# Designing a minibinder for a heavy metal response regulator

An aspartate, carrying its negative charge on a helical surface dotted with leucines and aromatic rings, stands out at this binding site. It belongs to the target, a two-component heavy metal response transcriptional regulator of the winged helix family from Katanobacteria. The sequence shown may be just one domain of it.

Target sequence: MKRILIVEDEISLNDSLKGALLDANFEVEQAYNGLEGLSFALNHDFDLIILDILMPTKDGYDFIYNYTFKKEKPLPILVLSNLSGLEDKMKQYTKVKLSYMVKAEVSLDTIVKKVKSLTK

The binder is a helical protein of 92 residues.

Starting sequence: SEIEEAQEKVREIDPDLYDALINVAEMIRQGKDKKEIIKALKETKKRVKKVKKAVKELKKEAKSELVKEFYQEVIDNLDYYLSILEKKAAQQ

Co-folded model of the target and the binder:
Amino acid sequence: MKRILIVEDEISLNDSLKGALLDANFEVEQAYNGLEGLSFALNHDFDLIILDILMPTKDGYDFIYNYTFKKEKPLPILVLSNLSGLEDKMKQYTKVKLSYMVKAEVSLDTIVKKVKSLTK
Amino acid sequence: SEIEEAQEKVREIDPDLYDALINVAEMIRQGKDKKEIIKALKETKKRVKKVKKAVKELKKEAKSELVKEFYQEVIDNLDYYLSILEKKAAQQ
């Protein structure tokens, strides 16, 4: 069974993501800020990290930088954002597999399908 | 890449700063003695202040707007993490 870390500060969305992933037979751990997320990602085993780049840090660079510095083999990260244009910034990260979705353009079902694809 | 290079410059200022932040968060979660949590938080705030000062200088020297934005986000995130820790410590 694949284990997913959700790093998302909005409680409603974080809980909705958990519910959808549980229904799809994933194990789920929730973090509600980047510092909690980083602690979990460095201290526990997961198969994928879902990261909302606009959460309280307002810039996923901080999470990605500190995670990839400490992890020899970084997990794939699915970045969720409301902002367009972040793809160019994401292309500059070469040490981790980053996938990017614009939250306003996708359903929970689409996110779950992407998670299934990234955890095969 | 220029962001990866900027990341390395920030790390080199205090390579273990985020470990210190995480340690304070774990002390709070574990219900450690409040006096010890406040002491650890105070020490970590001093380290954050030094890193922020150095990152502000890196931002002034940067040529790329993308890199300047990155440094500003580092500064803002460190302030935010301290605010989270201070709030959680007070709730103990």

All structures and outcomes here come from computation, and none from measurement. Each design is compared with the template, the best design so far, and its replacements carry forward only if it ranks higher.

Design 1. What does S1L+E26H do? Prediction: It ranks lower than the template. Binder S1, at the start of the chain, rests against target Q92, while E26 on helix 2 hydrogen-bonds to target S39. Leucine adds greasy bulk and histidine removes a negative charge. The variant cannot be placed reliably on the target, so its new contacts are unknown.

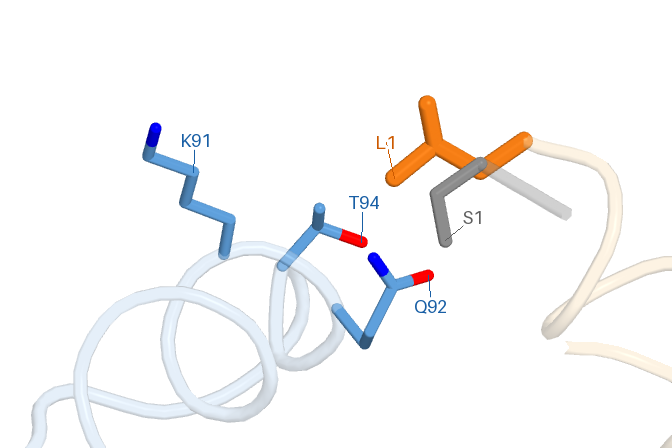
S1L is shown with target K91, Q92 and T94, the old side chain in gray, the new one in orange and target residues in blue. In every panel, a dashed line is a polar contact in that particular model; only those that persist from model to model count as bonds in the text.

Design 2. How does S1T+Y80I fare? Prediction: It scores below the template. Threonine is a modest change beside target Q92, whereas isoleucine removes the helix 4 ring that lies against target P56. Aromatic rings often stack well on proline, so that loss may matter, though there is no dependable model of the new complex.

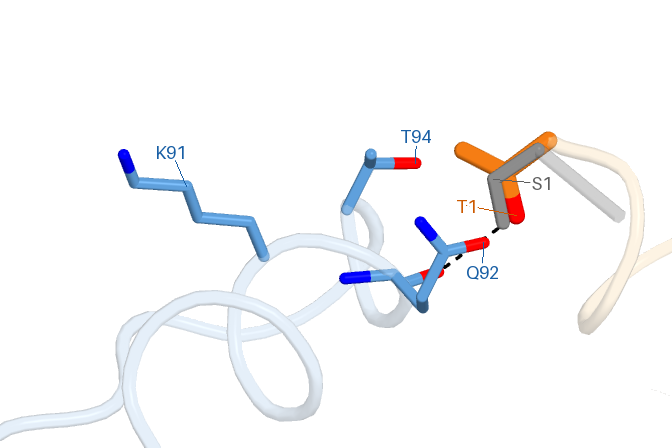
S1T is shown with target K91, Q92 and T94.

Design 3. What about D16E+Y80T? Prediction: The pair ranks worse. Binder D16, in a loop, only grazes target K70, and glutamate preserves its charge. That makes the loss of the ring against target P56 the likelier cause, although the variant's position is uncertain.

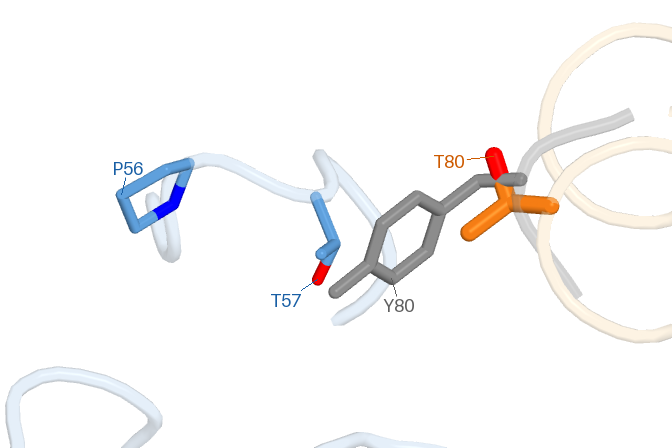
Y80T is shown with target P56 and T57.

Design 4. Where does I3L+R11P+N77L land? Prediction: It ranks far lower. In the template, helix 1 lays I3 against target Q92 and R11 against target Y65 and F69, while N77 on helix 4 meets target D62. Proline may disrupt helix 1, and leucine at 77 offers the aspartate no polar partner. Either could explain why no clear binding arrangement emerges.

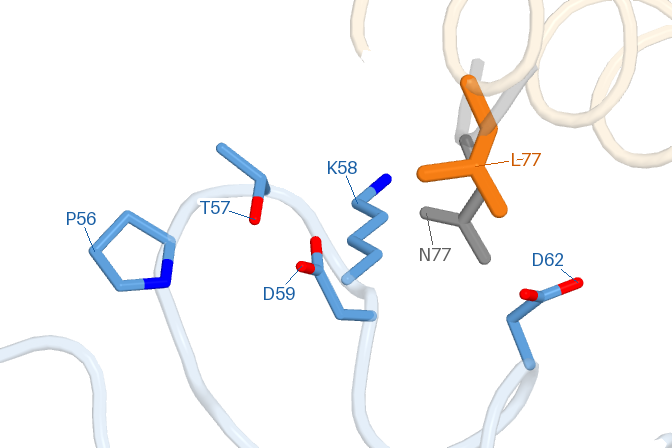
N77L is shown with target T57, D59 and D62.

Design 5. What comes of Y18A+E73D? Prediction: This design scores far below the template. Binder Y18 on helix 2 hydrogen-bonds to target D62 and leans on target N66. Alanine gives up both hydroxyl and ring. On helix 4, E73D keeps a negative charge at a position close to the likewise negative target D59. The new interface is unresolved, but losing the tyrosine without compensation is a plausible cost.

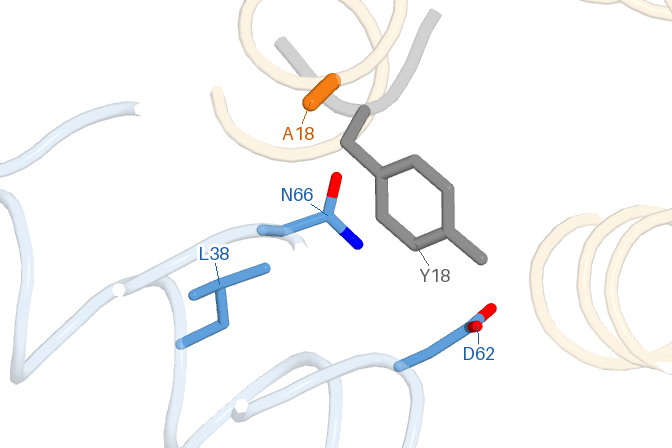
Y18A is shown with target L38, D62 and N66.

Design 6. How does E4P+E26R compare? Prediction: It ranks much worse. Binder E4 hydrogen-bonds to the side chain and backbone of target T94, and binder E26 to target S39. Proline removes the first carboxylate and constrains the start of helix 1, while arginine reverses the charge at 26. Without a trustworthy complex, their effects cannot be separated.

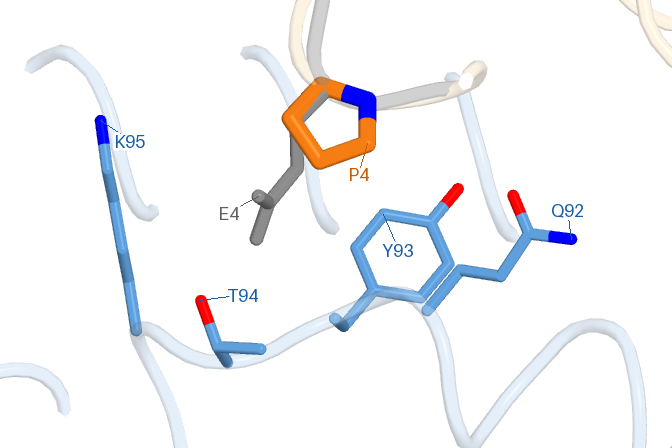
E4P, overlaid on the template's pose, is shown with target Q92, Y93 and T94.

Design 7. What happens with N77W+I84T? Prediction: The design ranks far below the template. On helix 4, N77 touches target D62 and I84 touches target N33. Tryptophan may be a poor match for the polar surface around the aspartate, and threonine offers less packing surface than isoleucine. Where the variant would sit is unclear.

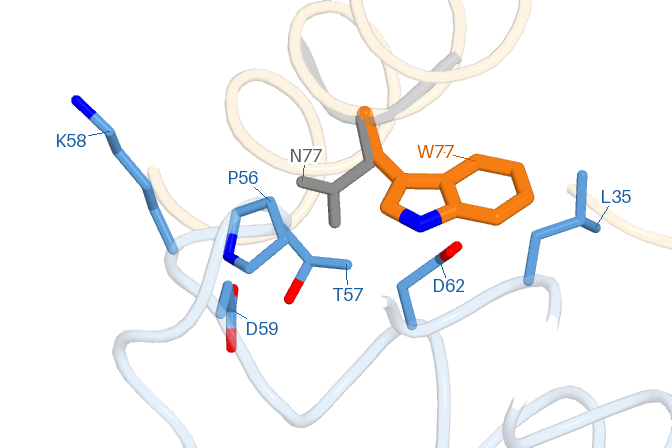
N77W, overlaid on the template's pose, is shown with target T57, D59 and D62.

Design 8. What does L21I+I84L do? Prediction: It ranks lower. Binder L21 on helix 2 nestles against target L35, and binder I84 against target N33. Both replacements merely move a branch in the side chain, yet no convincing complex results. Shape may count as well as hydrophobicity at one or both positions.

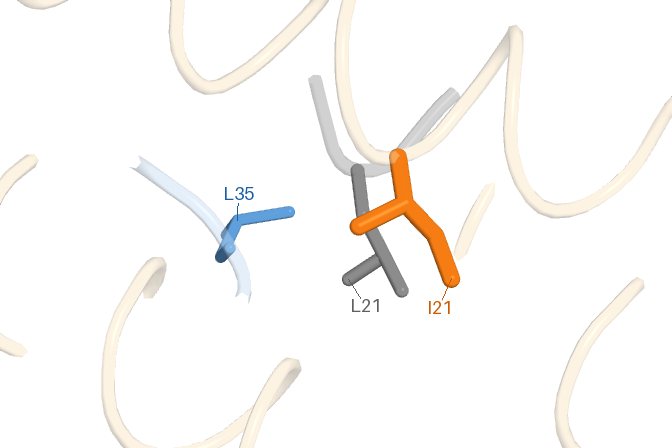
L21I is shown with target L35.

Design 9. How does Q7M+K53E fare? Prediction: It scores far below the template. Binder Q7 on helix 1 lies against target Y65 and hydrogen-bonds to target Y93, and methionine lacks its polar amide. K53 on helix 3 has no lasting contact with the target, but reversing its charge could affect the binder itself. The new complex is too uncertain to tell which matters.

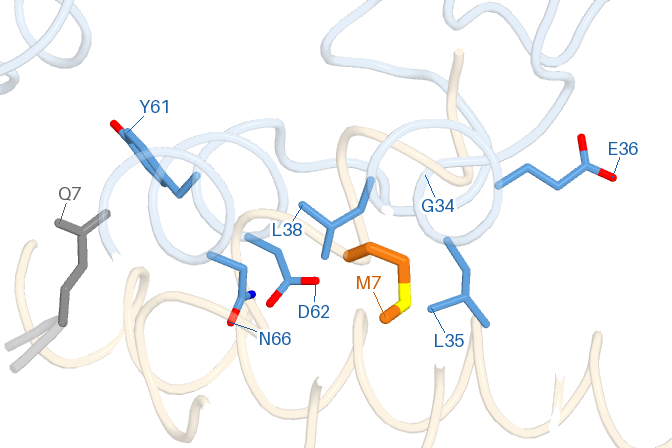
Q7M, overlaid on the template's pose, is shown with target L35, Y61, D62 and N66.

Design 10. What about Y18K+Y81L+L85M? Prediction: The combination ranks far worse. Binder Y18 and Y81 both hydrogen-bond to target D62, and Y81 and L85 on helix 4 cover target L35. Leucine cannot make that bond. Lysine could in principle pair with the aspartate, but no reliable structure shows it doing so. Removing both tyrosines may leave target D62 poorly partnered.

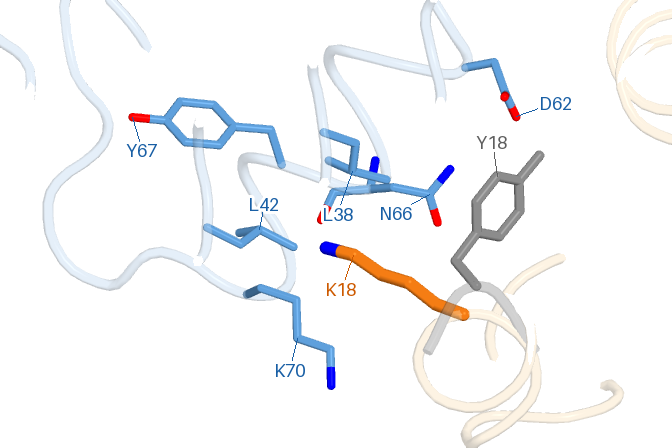
Y18K, overlaid on the template's pose, is shown with target D62, N66 and K70.

Design 11. Where does I3E+N77F land? Prediction: It ranks much lower. Glutamate puts a charge where binder I3 meets target Q92, and phenylalanine puts a nonpolar ring where binder N77 meets target D62. The new contacts are unknown, but the result fits a preference for a small polar residue at 77.

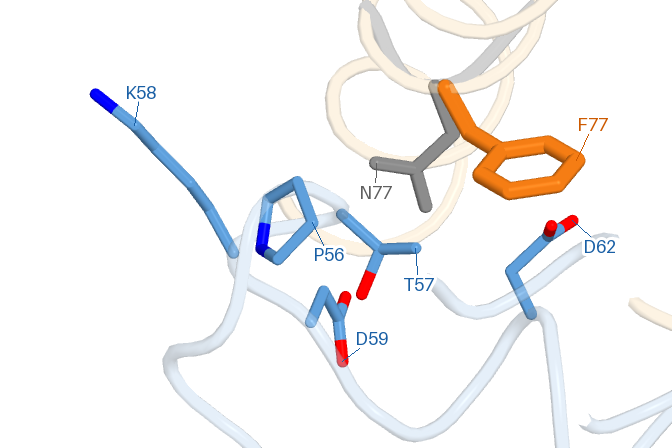
N77F, overlaid on the template's pose, is shown with target T57, D59 and D62.

Design 12. What comes of D19H+I22V? Prediction: The pair scores far below the template. On helix 2, D19 forms a salt bridge with target K70, and I22 fits against target L38 and S39. Histidine lacks the charge for that bridge, and valine is a carbon shorter than isoleucine. With no settled placement for the variant, either could contribute.

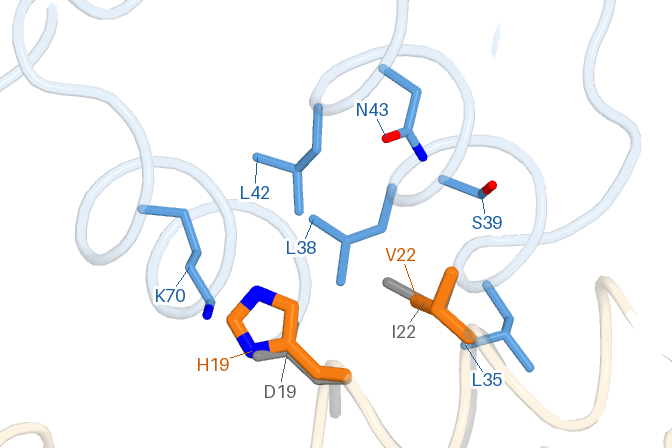
D19H+I22V, overlaid on the template's pose, is shown with target L38, S39 and K70.

Design 13. How does L66Q+Y80W compare? Prediction: It ranks far worse. Binder L66 on helix 4 only brushes target K89 and Q92, while binder Y80 sits on target P56. Tryptophan may be too large there, or glutamine may unsettle the binder's own packing. The modelled complex is too doubtful to decide.

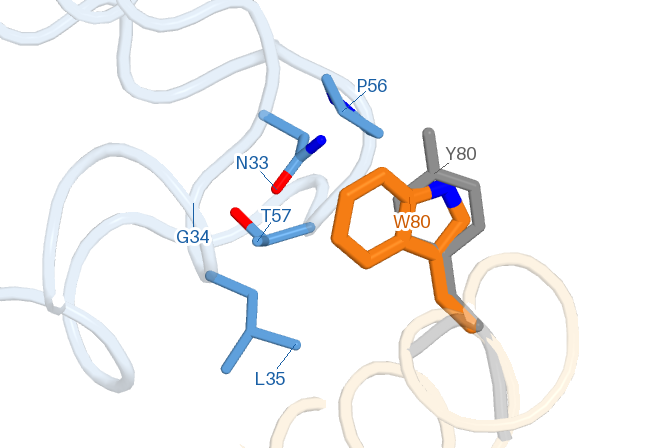
Y80W, overlaid on the template's pose, is shown with target N33, P56 and T57.

Design 14. What happens with I22V+A25L? Prediction: It ranks far higher and becomes the template. Binder V22 still meets target L38 and S39. A turn along helix 2, A25 hardly reaches target L35, whereas leucine presses against both target L35 and E36. Binder R29 also gains a hydrogen bond to target S39, and binder N77 and Y80 reach target D59 and N33, respectively. Since I22V also appears in design 12, filling the space at 25 is the likelier benefit, though it is not tested alone.

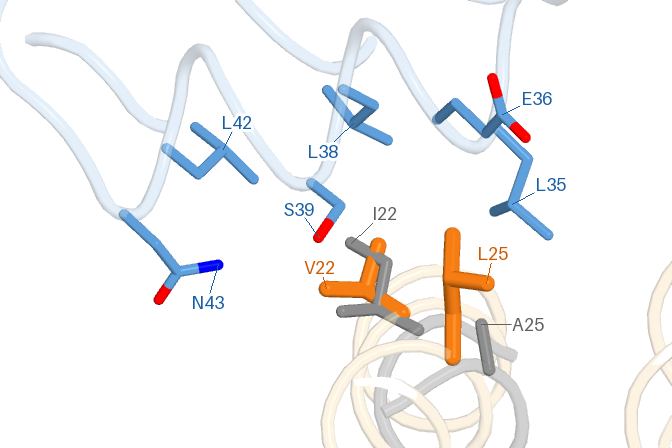
I22V+A25L is shown with target L35, E36, L38 and S39.

Design 15. What does E8Y+Y18V+V74R do? Prediction: It scores far above the template, and all three replacements carry forward. Binder V74 on helix 4 only skims target D62, but arginine forms a salt bridge with it and lies against target Y65. Valine at 18 keeps contact with target N66 while giving up target L38 and the hydrogen bond to D62. The arginine may make up for that loss, which would explain the contrast with designs 5 and 10. On helix 1, E8Y loses a hydrogen bond to target Y65 and finds no steady partner. Elsewhere, binder Q7, R11 and P15 gain hydrogen bonds involving backbone atoms, while binder S1, N77 and Y80 lose some packing.

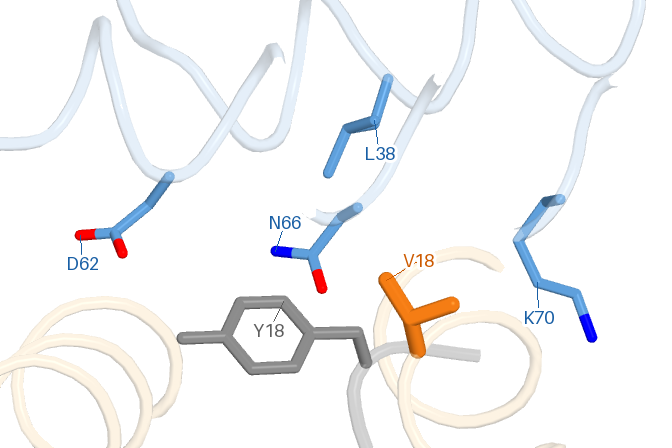
Y18V is shown with target L38, D62, N66 and K70.

Design 16. How does L25I+N77I+Y81L fare? Prediction: It ranks far lower, so the template stands. Binder I25 retains target L35 and E36 and adds S39. Isoleucine at 77 still touches target D62 but loses the asparagine's hydrogen bond, and leucine at 81 keeps target L35 but loses L38. The bonds just gained by binder Q7, R11 and P15 also disappear. New packing appears elsewhere, but perhaps cannot offset covering a carboxylate with a nonpolar side chain.

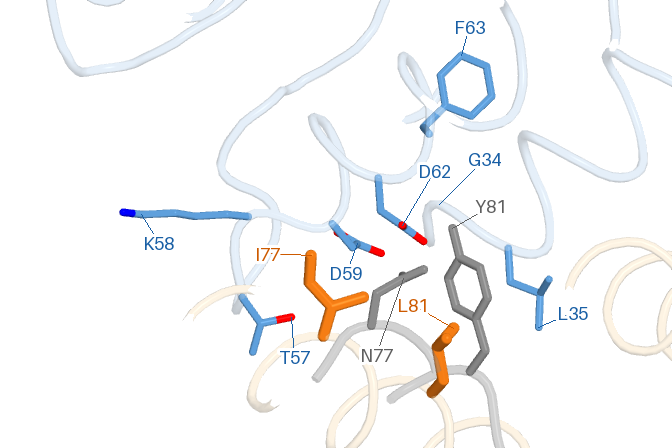
N77I+Y81L is shown with target L35, T57, D59 and D62.

Design 17. What about E26L+Y81K? Prediction: It ranks better and becomes the template. Leucine at 26 trades a hydrogen bond to target S39 for packing against target N43. Lysine at 81 gives up target L38, keeps L35 and adds a salt bridge to D62. Its hydrocarbon stem and charged tip seem suited to a leucine and an aspartate side by side, though either replacement could drive the gain. Binder Q7, R11 and P15 lose their backbone-mediated bonds here too, so those look dispensable, and R11 forms a different hydrogen bond to target Y65.

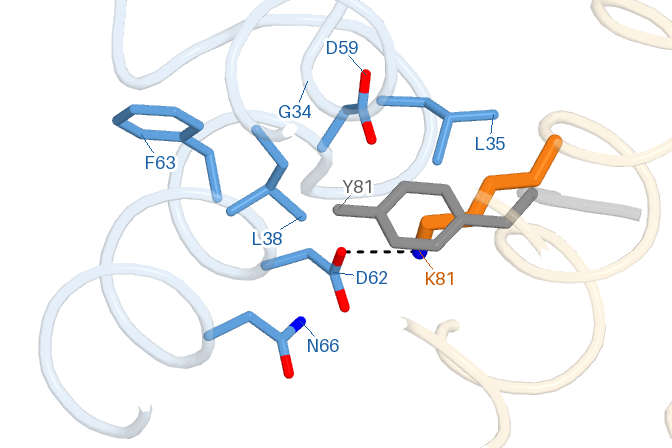
Y81K is shown with target L35, L38 and D62.

Design 17 is the best overall. It carries E8Y+Y18V+I22V+A25L+E26L+V74R+Y81K and ranks far higher than the starting design, with a confidently predicted interface.

Final sequence: SEIEEAQYKVREIDPDLVDALVNVLLMIRQGKDKKEIIKALKETKKRVKKVKKAVKELKKEAKSELVKEFYQERIDNLDYKLSILEKKAAQQ

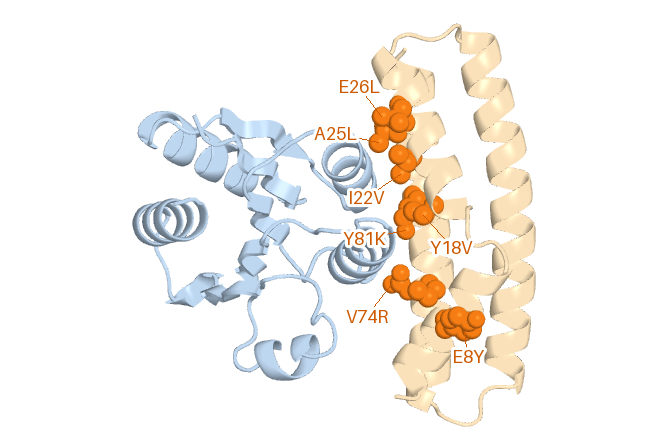
The whole final complex is shown with the target in pale blue, the binder in pale orange and side chains that differ from the start as orange spheres.

What does this target want from a binder? Every design changes several residues, so preferences at single positions are inferences. The predictions favor positive and polar partners around target D62: long basic side chains at binder 74 and 81, and an asparagine at 77, which in the final model hydrogen-bonds to target T57 and D59. They also favor hydrocarbon over target L35, supplied by binder L25, L85 and the stem of K81. Along helix 2, valines at 18 and 22 and leucine at 26 complete the packing.

Around that center, the favored design keeps binder Q7 and R11 against target Y65, and binder Y80 against target N33, T57 and D59. Binder R29 meets target S39 and F40, while binder D19 and K88 form salt bridges with target K70 and E36, respectively.

The predictions disfavor designs with a hydrophobic residue at binder 77, leucine at 81, proline in helix 1, or isoleucine, threonine or tryptophan in place of Y80. Most consistently, they argue against taking a polar partner away from target D62 without supplying another that can reach it.